Nanobody variants against a GTPase-associated adaptor domain-containing protein

The target is a GTPase-associated adaptor domain-containing protein from Betaproteobacteria, possibly a single domain of it.

Target sequence: MEAVAREVPPSPPTEADVTEPSTDNLVFRFWQLSGSQMRDIALELGLITKADLKVPPHQRYHSALKLAREKGLLVELAKEIEKREKCA

Starting nanobody, numbered sequentially along the chain: DVQLVESGGGLVQAGGSLRLSCAASGFPLSDSFTTWGRQAPGKGREWVSGIFAFDGTIYYADSVKGRFTISRDNAKNTLYLQMNNLKPEDTALYYCARKDDSDGDSIYWGQGTQVTVSS

Predicted starting complex, target first:
């Protein structure tokens, strides 16, 4: 079980990776990505299928984010977002 | 075209309240994810709150939870931020933003409205 929060600066600095990101922070970071990056992440994590590409993007990715929370994939989502932020 | 105009800022004493408005034109708020952000003097840009169009799901930054309330009026195409129990650290330029619905990467920003909280 990993744990991290943006409001918890006192943790010891022995880890290189974050452990548990704030859900609301991840939502905002995800929406800063390009549409193709959001699509690729959502498909890779199984949060949407190719059939979901017919759904309007606002609804598609809102549903994907809710599903990520429900399935406990927030750490994985954070890693995929970070990869794209570093390549920007 | 797309336009976002913020208003409602001003000078207020600590503990006070303000209500910000963001009048949107060129797109319906009911079809978008729109957010409030802020930028304090000498600091980077910080998101504050957002509301999803289709089901009204709301997100807040931890620093404002319990004090700020986002809402919208789709008939007026206007986004609001009710700010209560204001603190000097809330002093910032407040702006609303909208992400383009296409595969493009355009984020539309308002000019902002200044909020100054004195102690």
């Amino acid at each position: 079980m990993e744990a991290v929060a943006r409001e918890v600066p006192p943790s010891p600095p022995t880890e290189a990776d974050v452990t548990e990101p704030s859900t609301d922070n991840l939502v905002f970071r995800f929406w800063q990505l390009s549409g193709s990056q959001m699509r690729d992440i959502a498909l890779e994590l199984g949060l949407i299928t190719k059939a979901d590409l017919k759904v309007p993007p606002h609804q598609r990715y809102h549903s994907a984010l809710k599903l990520a929370r429900e399935k406990g994939l927030l750490v994985e989502l954070a890693k995929e977002i970070e990869k794209r932020e570093k390549c920007a | 075209d797309v336009q976002l105009v913020e208003s409602g800022g001003g000078l207020v004493q600590a503990g006070g309240s303000l209500r910000l408005s963001c009048a949107a034109s060129g797109f319906p708020l009911s079809d978008s994810f729109t957010t409030w952000g802020r930028q304090a003097p000498g600091k980077g840009r910080e998101w504050v709150s957002g509301i999803f169009a289709f089901d009204g799901t709301i997100y807040y930054a931890d620093s404002v939870k319990g004090r700020f309330t986002i809402s919208r009026d789709n008939a007026k195409n206007t986004l609001y931020l009710q700010m209560n129990n204001l603190k000097p650290e809330d002093t910032a330029l407040y702006y609303c933003a909208r992400k383009d619905d296409s595969d493009g990467d355009s984020i539309y920003w308002g000019q902002g409205t200044q909020v100054t909280v004195s102690s």

All structures and binding outcomes here are computed predictions, not measurements.

The first mutant, T35Y/D103N, leaves predicted binding essentially unchanged. In CDR1, T35 rests against target F28. Tyrosine keeps that contact and adds a hydrogen bond to target Q32 as the pose shifts. In CDR3, residue 103 only grazes the target around G35, whether charged or neutral. The added bond brings no evident net gain, and the starting design remains the baseline.

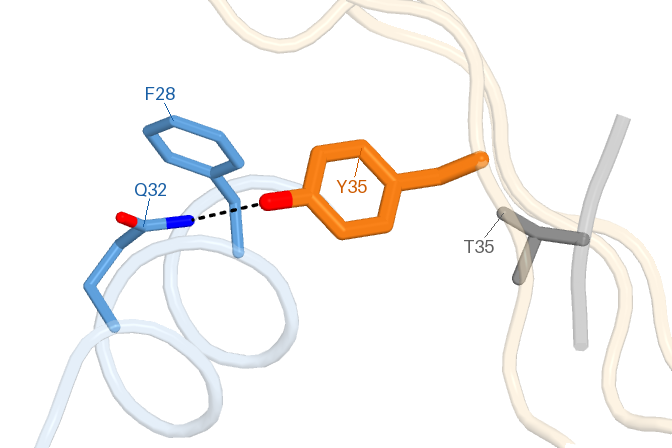
T35Y beside target F28 and Q32, with the old side chain gray, the new one orange and target residues blue. Each close-up shows one of several predicted models, with close polar atoms joined by dashes; some don't hold up in repeat predictions, and the text doesn't count them.

F52N/D101Q also ranks about level with the baseline. In CDR2, F52 packs against target W31 and H62, whereas asparagine hydrogen bonds to the H62 backbone. In CDR3, Q101 keeps the aspartate's contacts with target P57 and H58 and also reaches W31. The binder repositions, and its D55 hydrogen bond and T57 packing with target H62 disappear. Gains and losses may cancel, and neither replacement is kept.

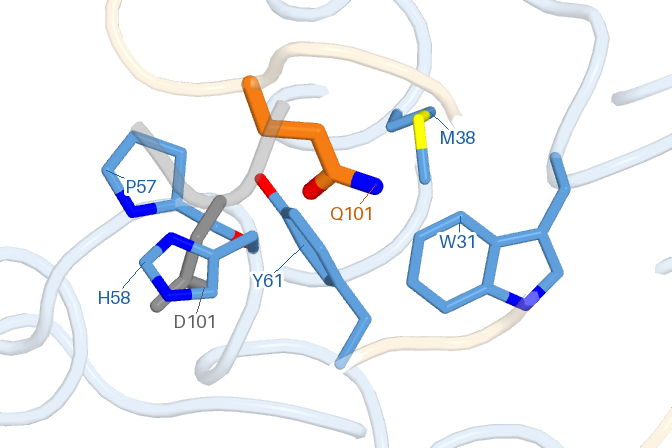
D101Q with target W31, P57 and H58.

F52R/F54S/I107P is a poorer predicted binder. In the baseline, F52 covers target W31 and H62, its CDR2 neighbor F54 meets target H58 and Q59, and I107 in CDR3 brushes target Q32. The mutant has no reliable pose to compare. Removing both aromatic rings is a plausible cause, though proline could also distort CDR3.

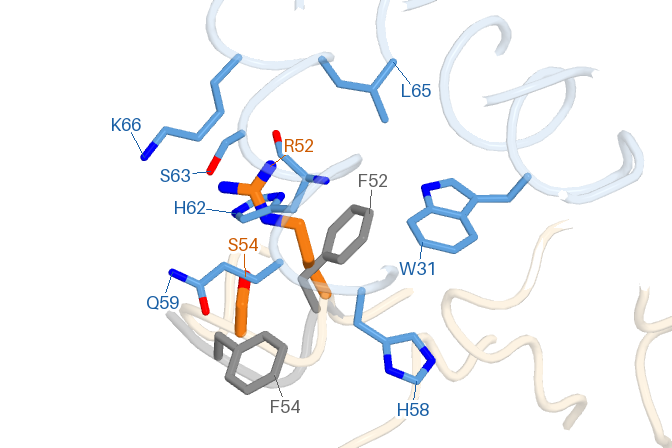
F52R and F54S near target W31, H58, Q59 and H62.

With S32F/G104L, the modelled interaction gets much stronger. In CDR1, S32 hardly reaches target H58, while phenylalanine packs against it. In CDR3, G104 has no stable contact, while leucine settles among target G35, M38, P57 and Y61. The pose adjusts, and the backbones of binder F33 and K99 gain hydrogen bonds to target H58, although binder T57 and D105 lose their packing. Both replacements probably help by burying surface that the small residues leave open, but their shares cannot be separated here. This mutant becomes the baseline.

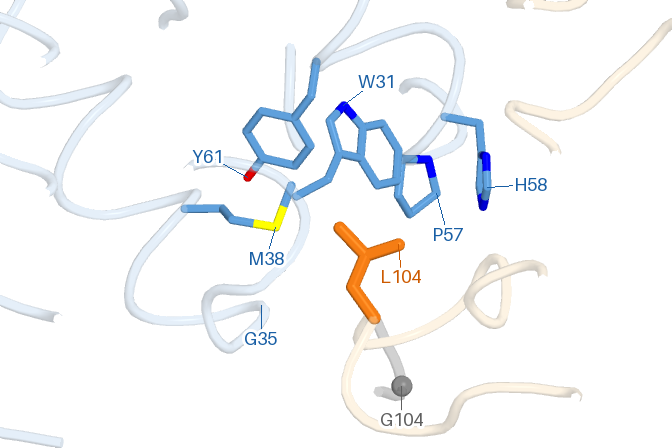
G104L among target G35, M38, P57 and Y61.

Predicted binding is sharply reduced for F54H/K99F. Baseline F54 lies against target Q59. K99, in CDR3, packs along target W31 and hydrogen bonds to the backbone of W31 and L33. A phenylalanine side chain cannot donate those bonds, which may explain the loss, but the mutant cannot be placed with confidence and F54H may contribute.

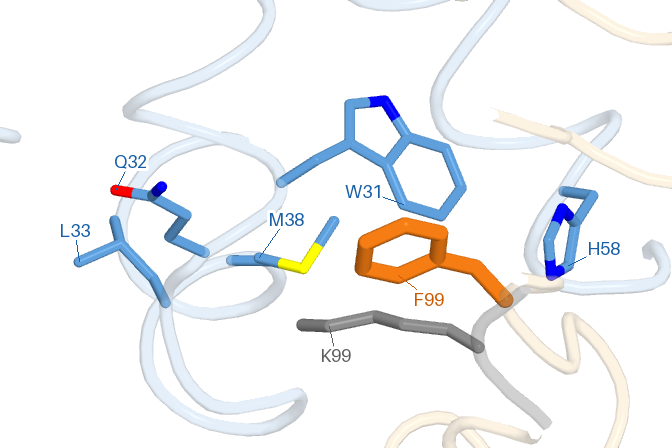
K99F with target W31, L33 and H58.

T34I/D55N ranks higher and is carried forward as the baseline. Residue 34 in CDR1 has no lasting target contact before or after. In CDR2, N55 keeps the hydrogen bond to target H62 but gives up the aspartate's packing there and its salt bridge to target K66. Binder T57 regains target H62, while binder W47 and F54 leave target Q32 and Q59, respectively. These contacts do not readily explain the gain; isoleucine may support the loop from within.

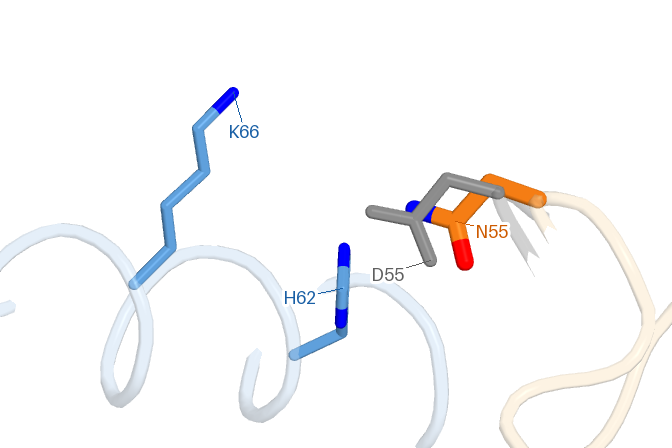
D55N beside target H62 and K66.

T35M/G50V/D101A is computed to be strongly unfavorable. M35 loses the threonine's faint contact with target F28, V50 in CDR2 skims target V27 instead of F28, and A101 still lies against target H58. Elsewhere, the backbones of binder F33 and K99 lose their hydrogen bonds to H58. Added bulk or the missing carboxylate may unsettle the loops, but no replacement can be singled out.

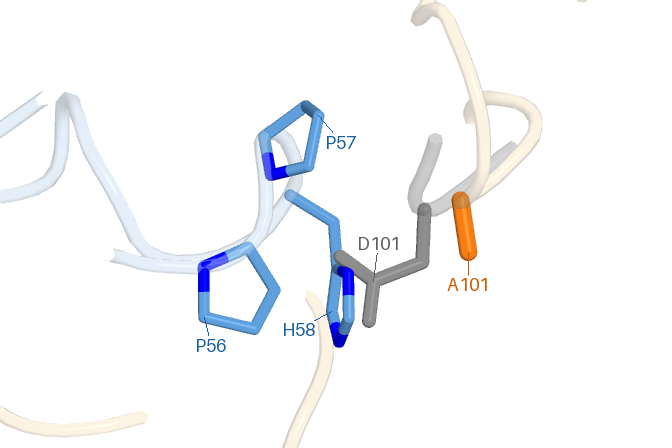
D101A near target P56, P57 and H58.

F32M/F52T/D103N ranks far lower than the baseline. Methionine preserves the packing against target H58, and N103 loses only a marginal contact with target G35. T52, however, gives up the ring's contacts with target W31 and H62 and merely grazes V27. The pose moves, and binder Y59 and Y60 lose their hold on target D24. Threonine may be too small to substitute for the ring in this combination.

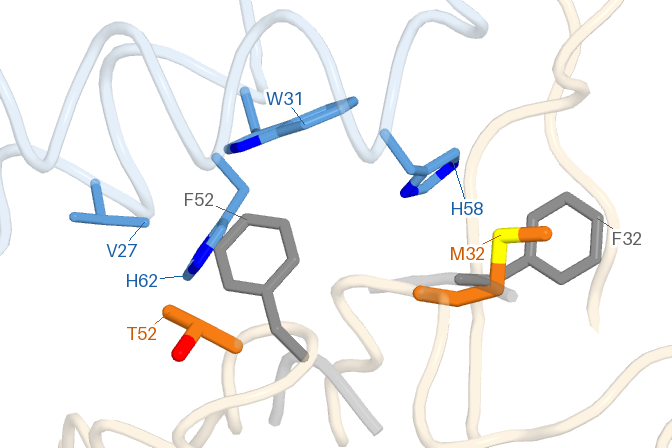
F52T and F32M with target V27, W31, H58 and H62.

F32Y/S102R makes no appreciable difference to predicted binding, so the baseline stands. Tyrosine lies against target H58 as phenylalanine does, suggesting that either ring serves. Residue 102 in CDR3 stays at the fringe of target P57, and the arginine finds no new partner for its charge.

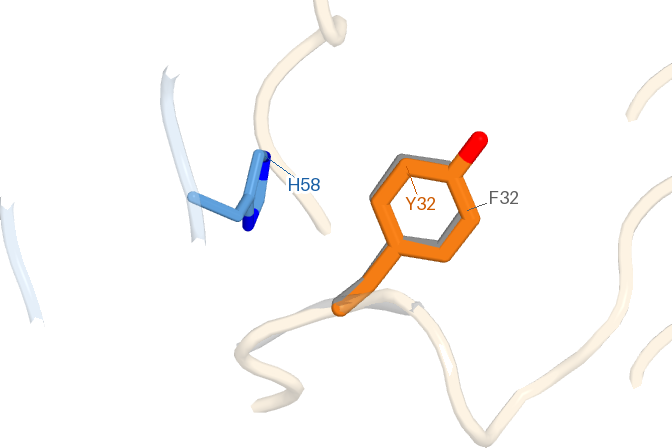
F32Y beside target H58.

The modelled interaction gets much weaker with Y59K/D100Y. In the baseline, Y59 of CDR2 spans target D24, V27 and F28 on a helix, and the backbone of D100 in CDR3 hydrogen bonds to target H58. No dependable pose emerges for the mutant. Lysine could in principle pair with target D24, but it probably suits the nonpolar V27 and F28 less well than a ring does. Tyrosine at 100 may also disturb CDR3.

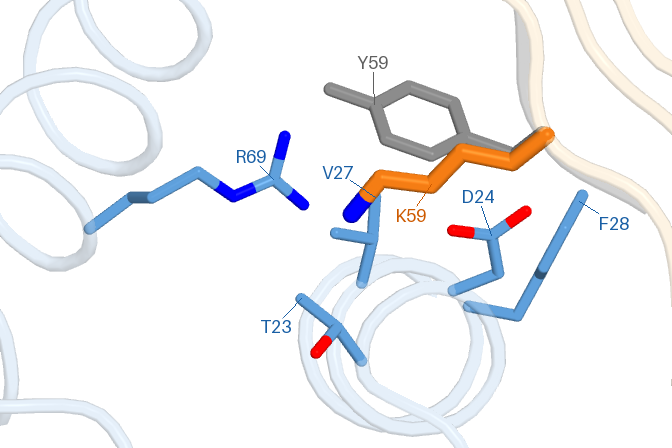
Y59K with target D24, V27 and F28.

F52D/D100N is a far poorer predicted binder. D52 still meets target H62 but no longer covers W31, and N100 lacks the backbone hydrogen bond to target H58. In the altered pose, binder F33 also loses its bond to H58, and binder N55 and T57 disengage from H62. A carboxylate may be costly to bury beside tryptophan, and the binder's D100 side chain may help hold its loop in shape.

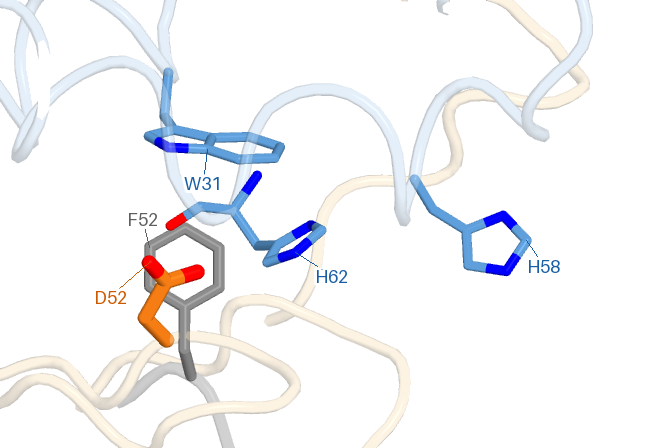
F52D near target W31, H58 and H62.

For Y59L/L104Y, predicted binding is greatly reduced. Local contacts offer little explanation: L59 still meets target D24, V27 and F28, while Y104 keeps target M38, P57 and Y61, adds H58 and forms a backbone-to-backbone hydrogen bond with G35. However, binder F33 loses its bond to target H58, and binder F52 and N55 lose their contacts with target H62. The larger residue at 104 or the smaller one at 59 may compromise the fit elsewhere.

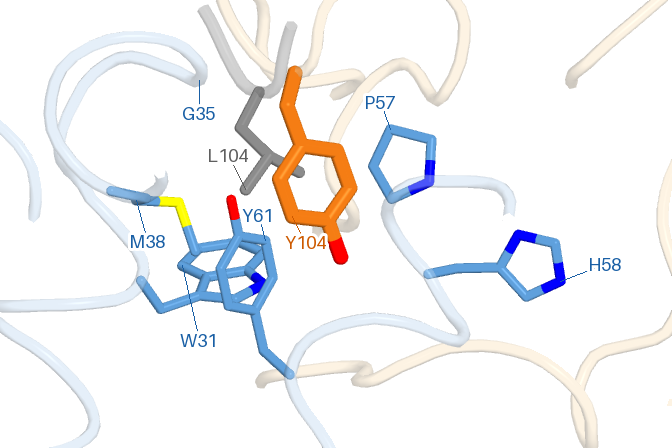
L104Y among target G35, M38, P57, H58 and Y61.

F33S/F54L is computed to be highly unfavorable. Baseline F33, in CDR1, packs against target W31 and bonds through its backbone to H58, while F54 rests on target H62. The mutant's placement is too uncertain to assign contacts. Serine would leave much of the tryptophan uncovered, a likely cost, though F54L may share the blame.

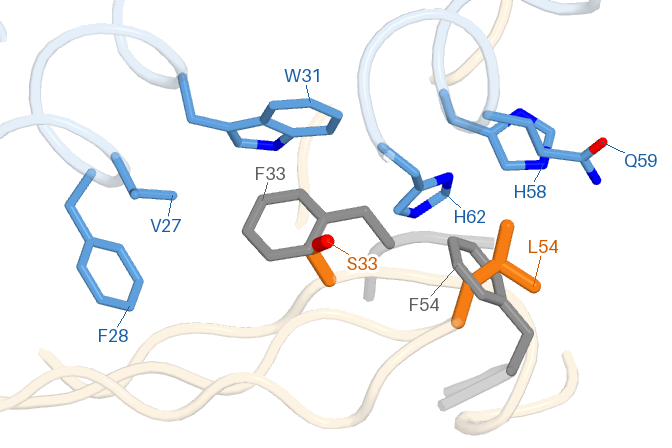
F33S and F54L with target W31, H58 and H62.

D100K/L104V ranks much lower as well. The baseline uses the D100 backbone to bond to target H58 and L104 to cover target M38, P57 and Y61. The mutant yields no trustworthy pose. Valine may be too short for this hydrophobic patch, and the charge reversal beside binder K99 may reshape CDR3.

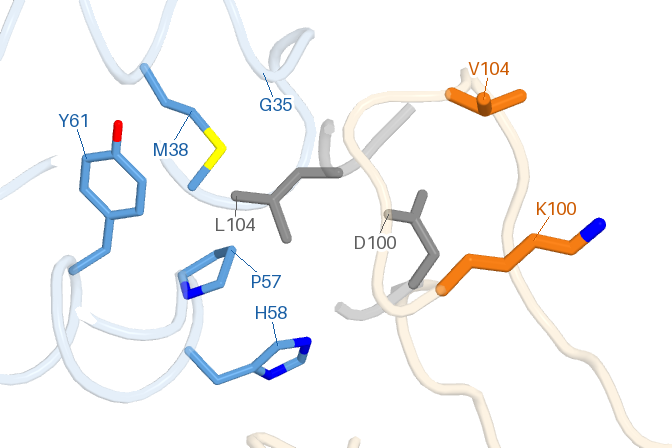
L104V and D100K near target M38, P57, H58 and Y61.

F32S/S102G weakens the modelled interaction. Returning to serine at 32 reduces packing against target H58 to a glancing contact, while residue 102 remains peripheral to target P57. Binder R98 now meets H58, but the D100 backbone bond to it is lost. This fits a useful role for a ring at 32, although glycine may also loosen CDR3.

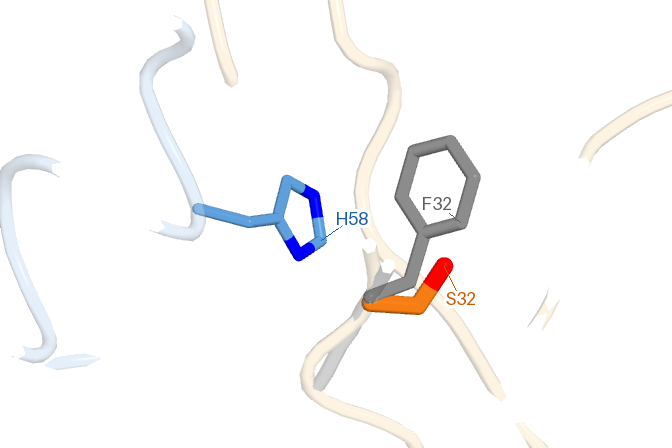
F32S beside target H58.

Predicted binding is improved by N55D/I58T/S106F, which becomes the baseline. Aspartate at 55 keeps the hydrogen bond to target H62 and restores both the packing there and the salt bridge to target K66. Residue 58 in CDR2 only skims target D24 in either form, and residue 106 in CDR3 has no persistent contact. Charge pairing is the most visible explanation, though it is not isolated. Since the opposite replacement was also part of a gain, the accompanying changes may matter in either mutant.

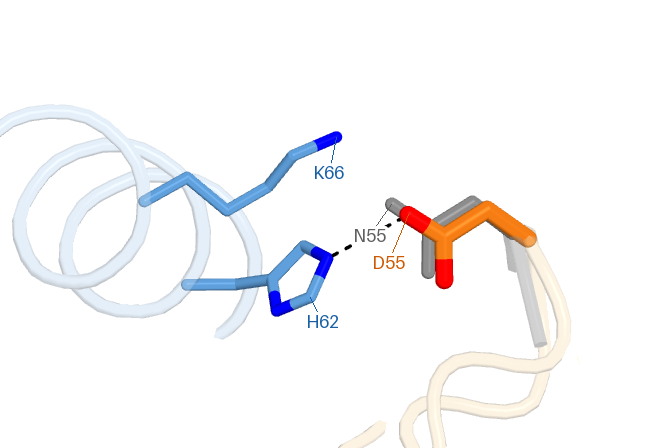
N55D beside target H62 and K66.

F106Y/I107E is computed to be roughly neutral and is not retained. Residue 106 still has no steady partner, and glutamate at 107 loses only a slight contact with target V4. This end of CDR3 appears to tolerate more polar side chains.

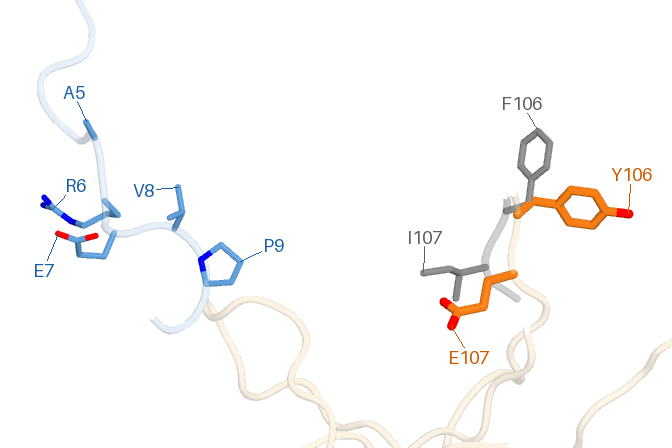
I107E and F106Y with the target stretch from A5 to P9.

F33L/T57H ranks lower than the baseline. L33 retains the packing against target W31 and the backbone bond to H58, and binder H57 lies against target H62 as threonine does. Binder D101 even gains a hydrogen bond to the target H58 backbone. The contacts do not account for the decline, though leucine may match the flat tryptophan less well than phenylalanine.

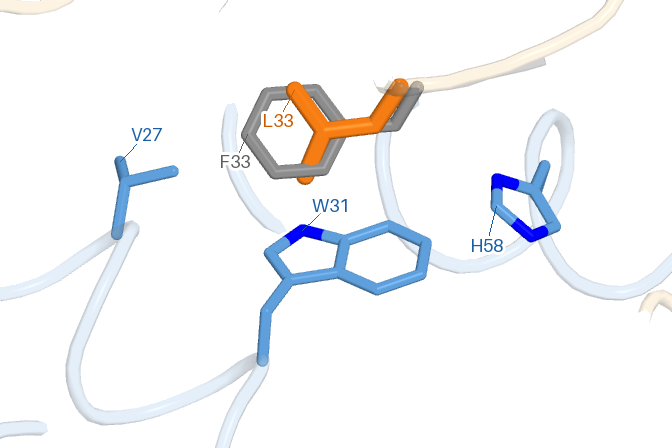
F33L with target V27, W31 and H58.

The best design overall is the baseline reached with N55D/I58T/S106F. It differs from the start by S32F/T34I/I58T/G104L/S106F, with position 55 back at aspartate. It is a far better predicted binder than the start, and its interface is modelled with confidence.

Final sequence: DVQLVESGGGLVQAGGSLRLSCAASGFPLSDFFITWGRQAPGKGREWVSGIFAFDGTTYYADSVKGRFTISRDNAKNTLYLQMNNLKPEDTALYYCARKDDSDLDFIYWGQGTQVTVSS

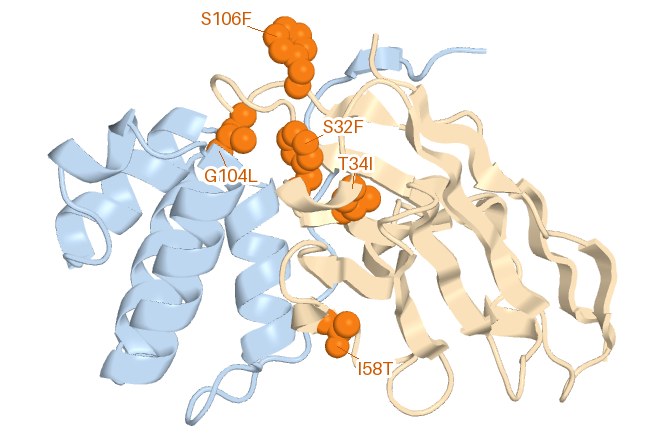
The whole final complex, with the target pale blue, the binder pale orange and side chains that differ from the start as orange spheres.

The predictions favor a binder that surrounds target W31 and H58 and covers the adjoining hydrophobic patch. On the binder, this means phenylalanine or tyrosine at 32 against target H58, phenylalanine at 33 against target W31, and leucine at 104 against target M38, P57 and Y61. They also favor keeping K99, which bonds to the target backbone at W31 and L33, along with loop shapes that let the backbones of binder F33, K99 and D100 bond to H58.

In CDR2, the favored design places F52 against target H58, Q59 and H62, with T57 also on H62. Either aspartate or asparagine at 55 can bond to that histidine, and aspartate adds the pairing with target K66. Binder Y59 covers target D24, V27 and F28, while the framework holds D24 through the Y60 backbone and a K65 salt bridge.

The predictions generally disfavor mutants that remove the rings at binder 32, 33, 52 or 59, replace K99 or D100, or put valine or tyrosine at 104. These trends come from combined replacements, and the neutral F52N/D101Q shows that losing a ring is sometimes tolerated. Peripheral positions 102, 106 and 107 accept polar or charged residues with little predicted effect, whereas mutants that gain new contacts at the expense of the backbone bonds to target H58 rank lower.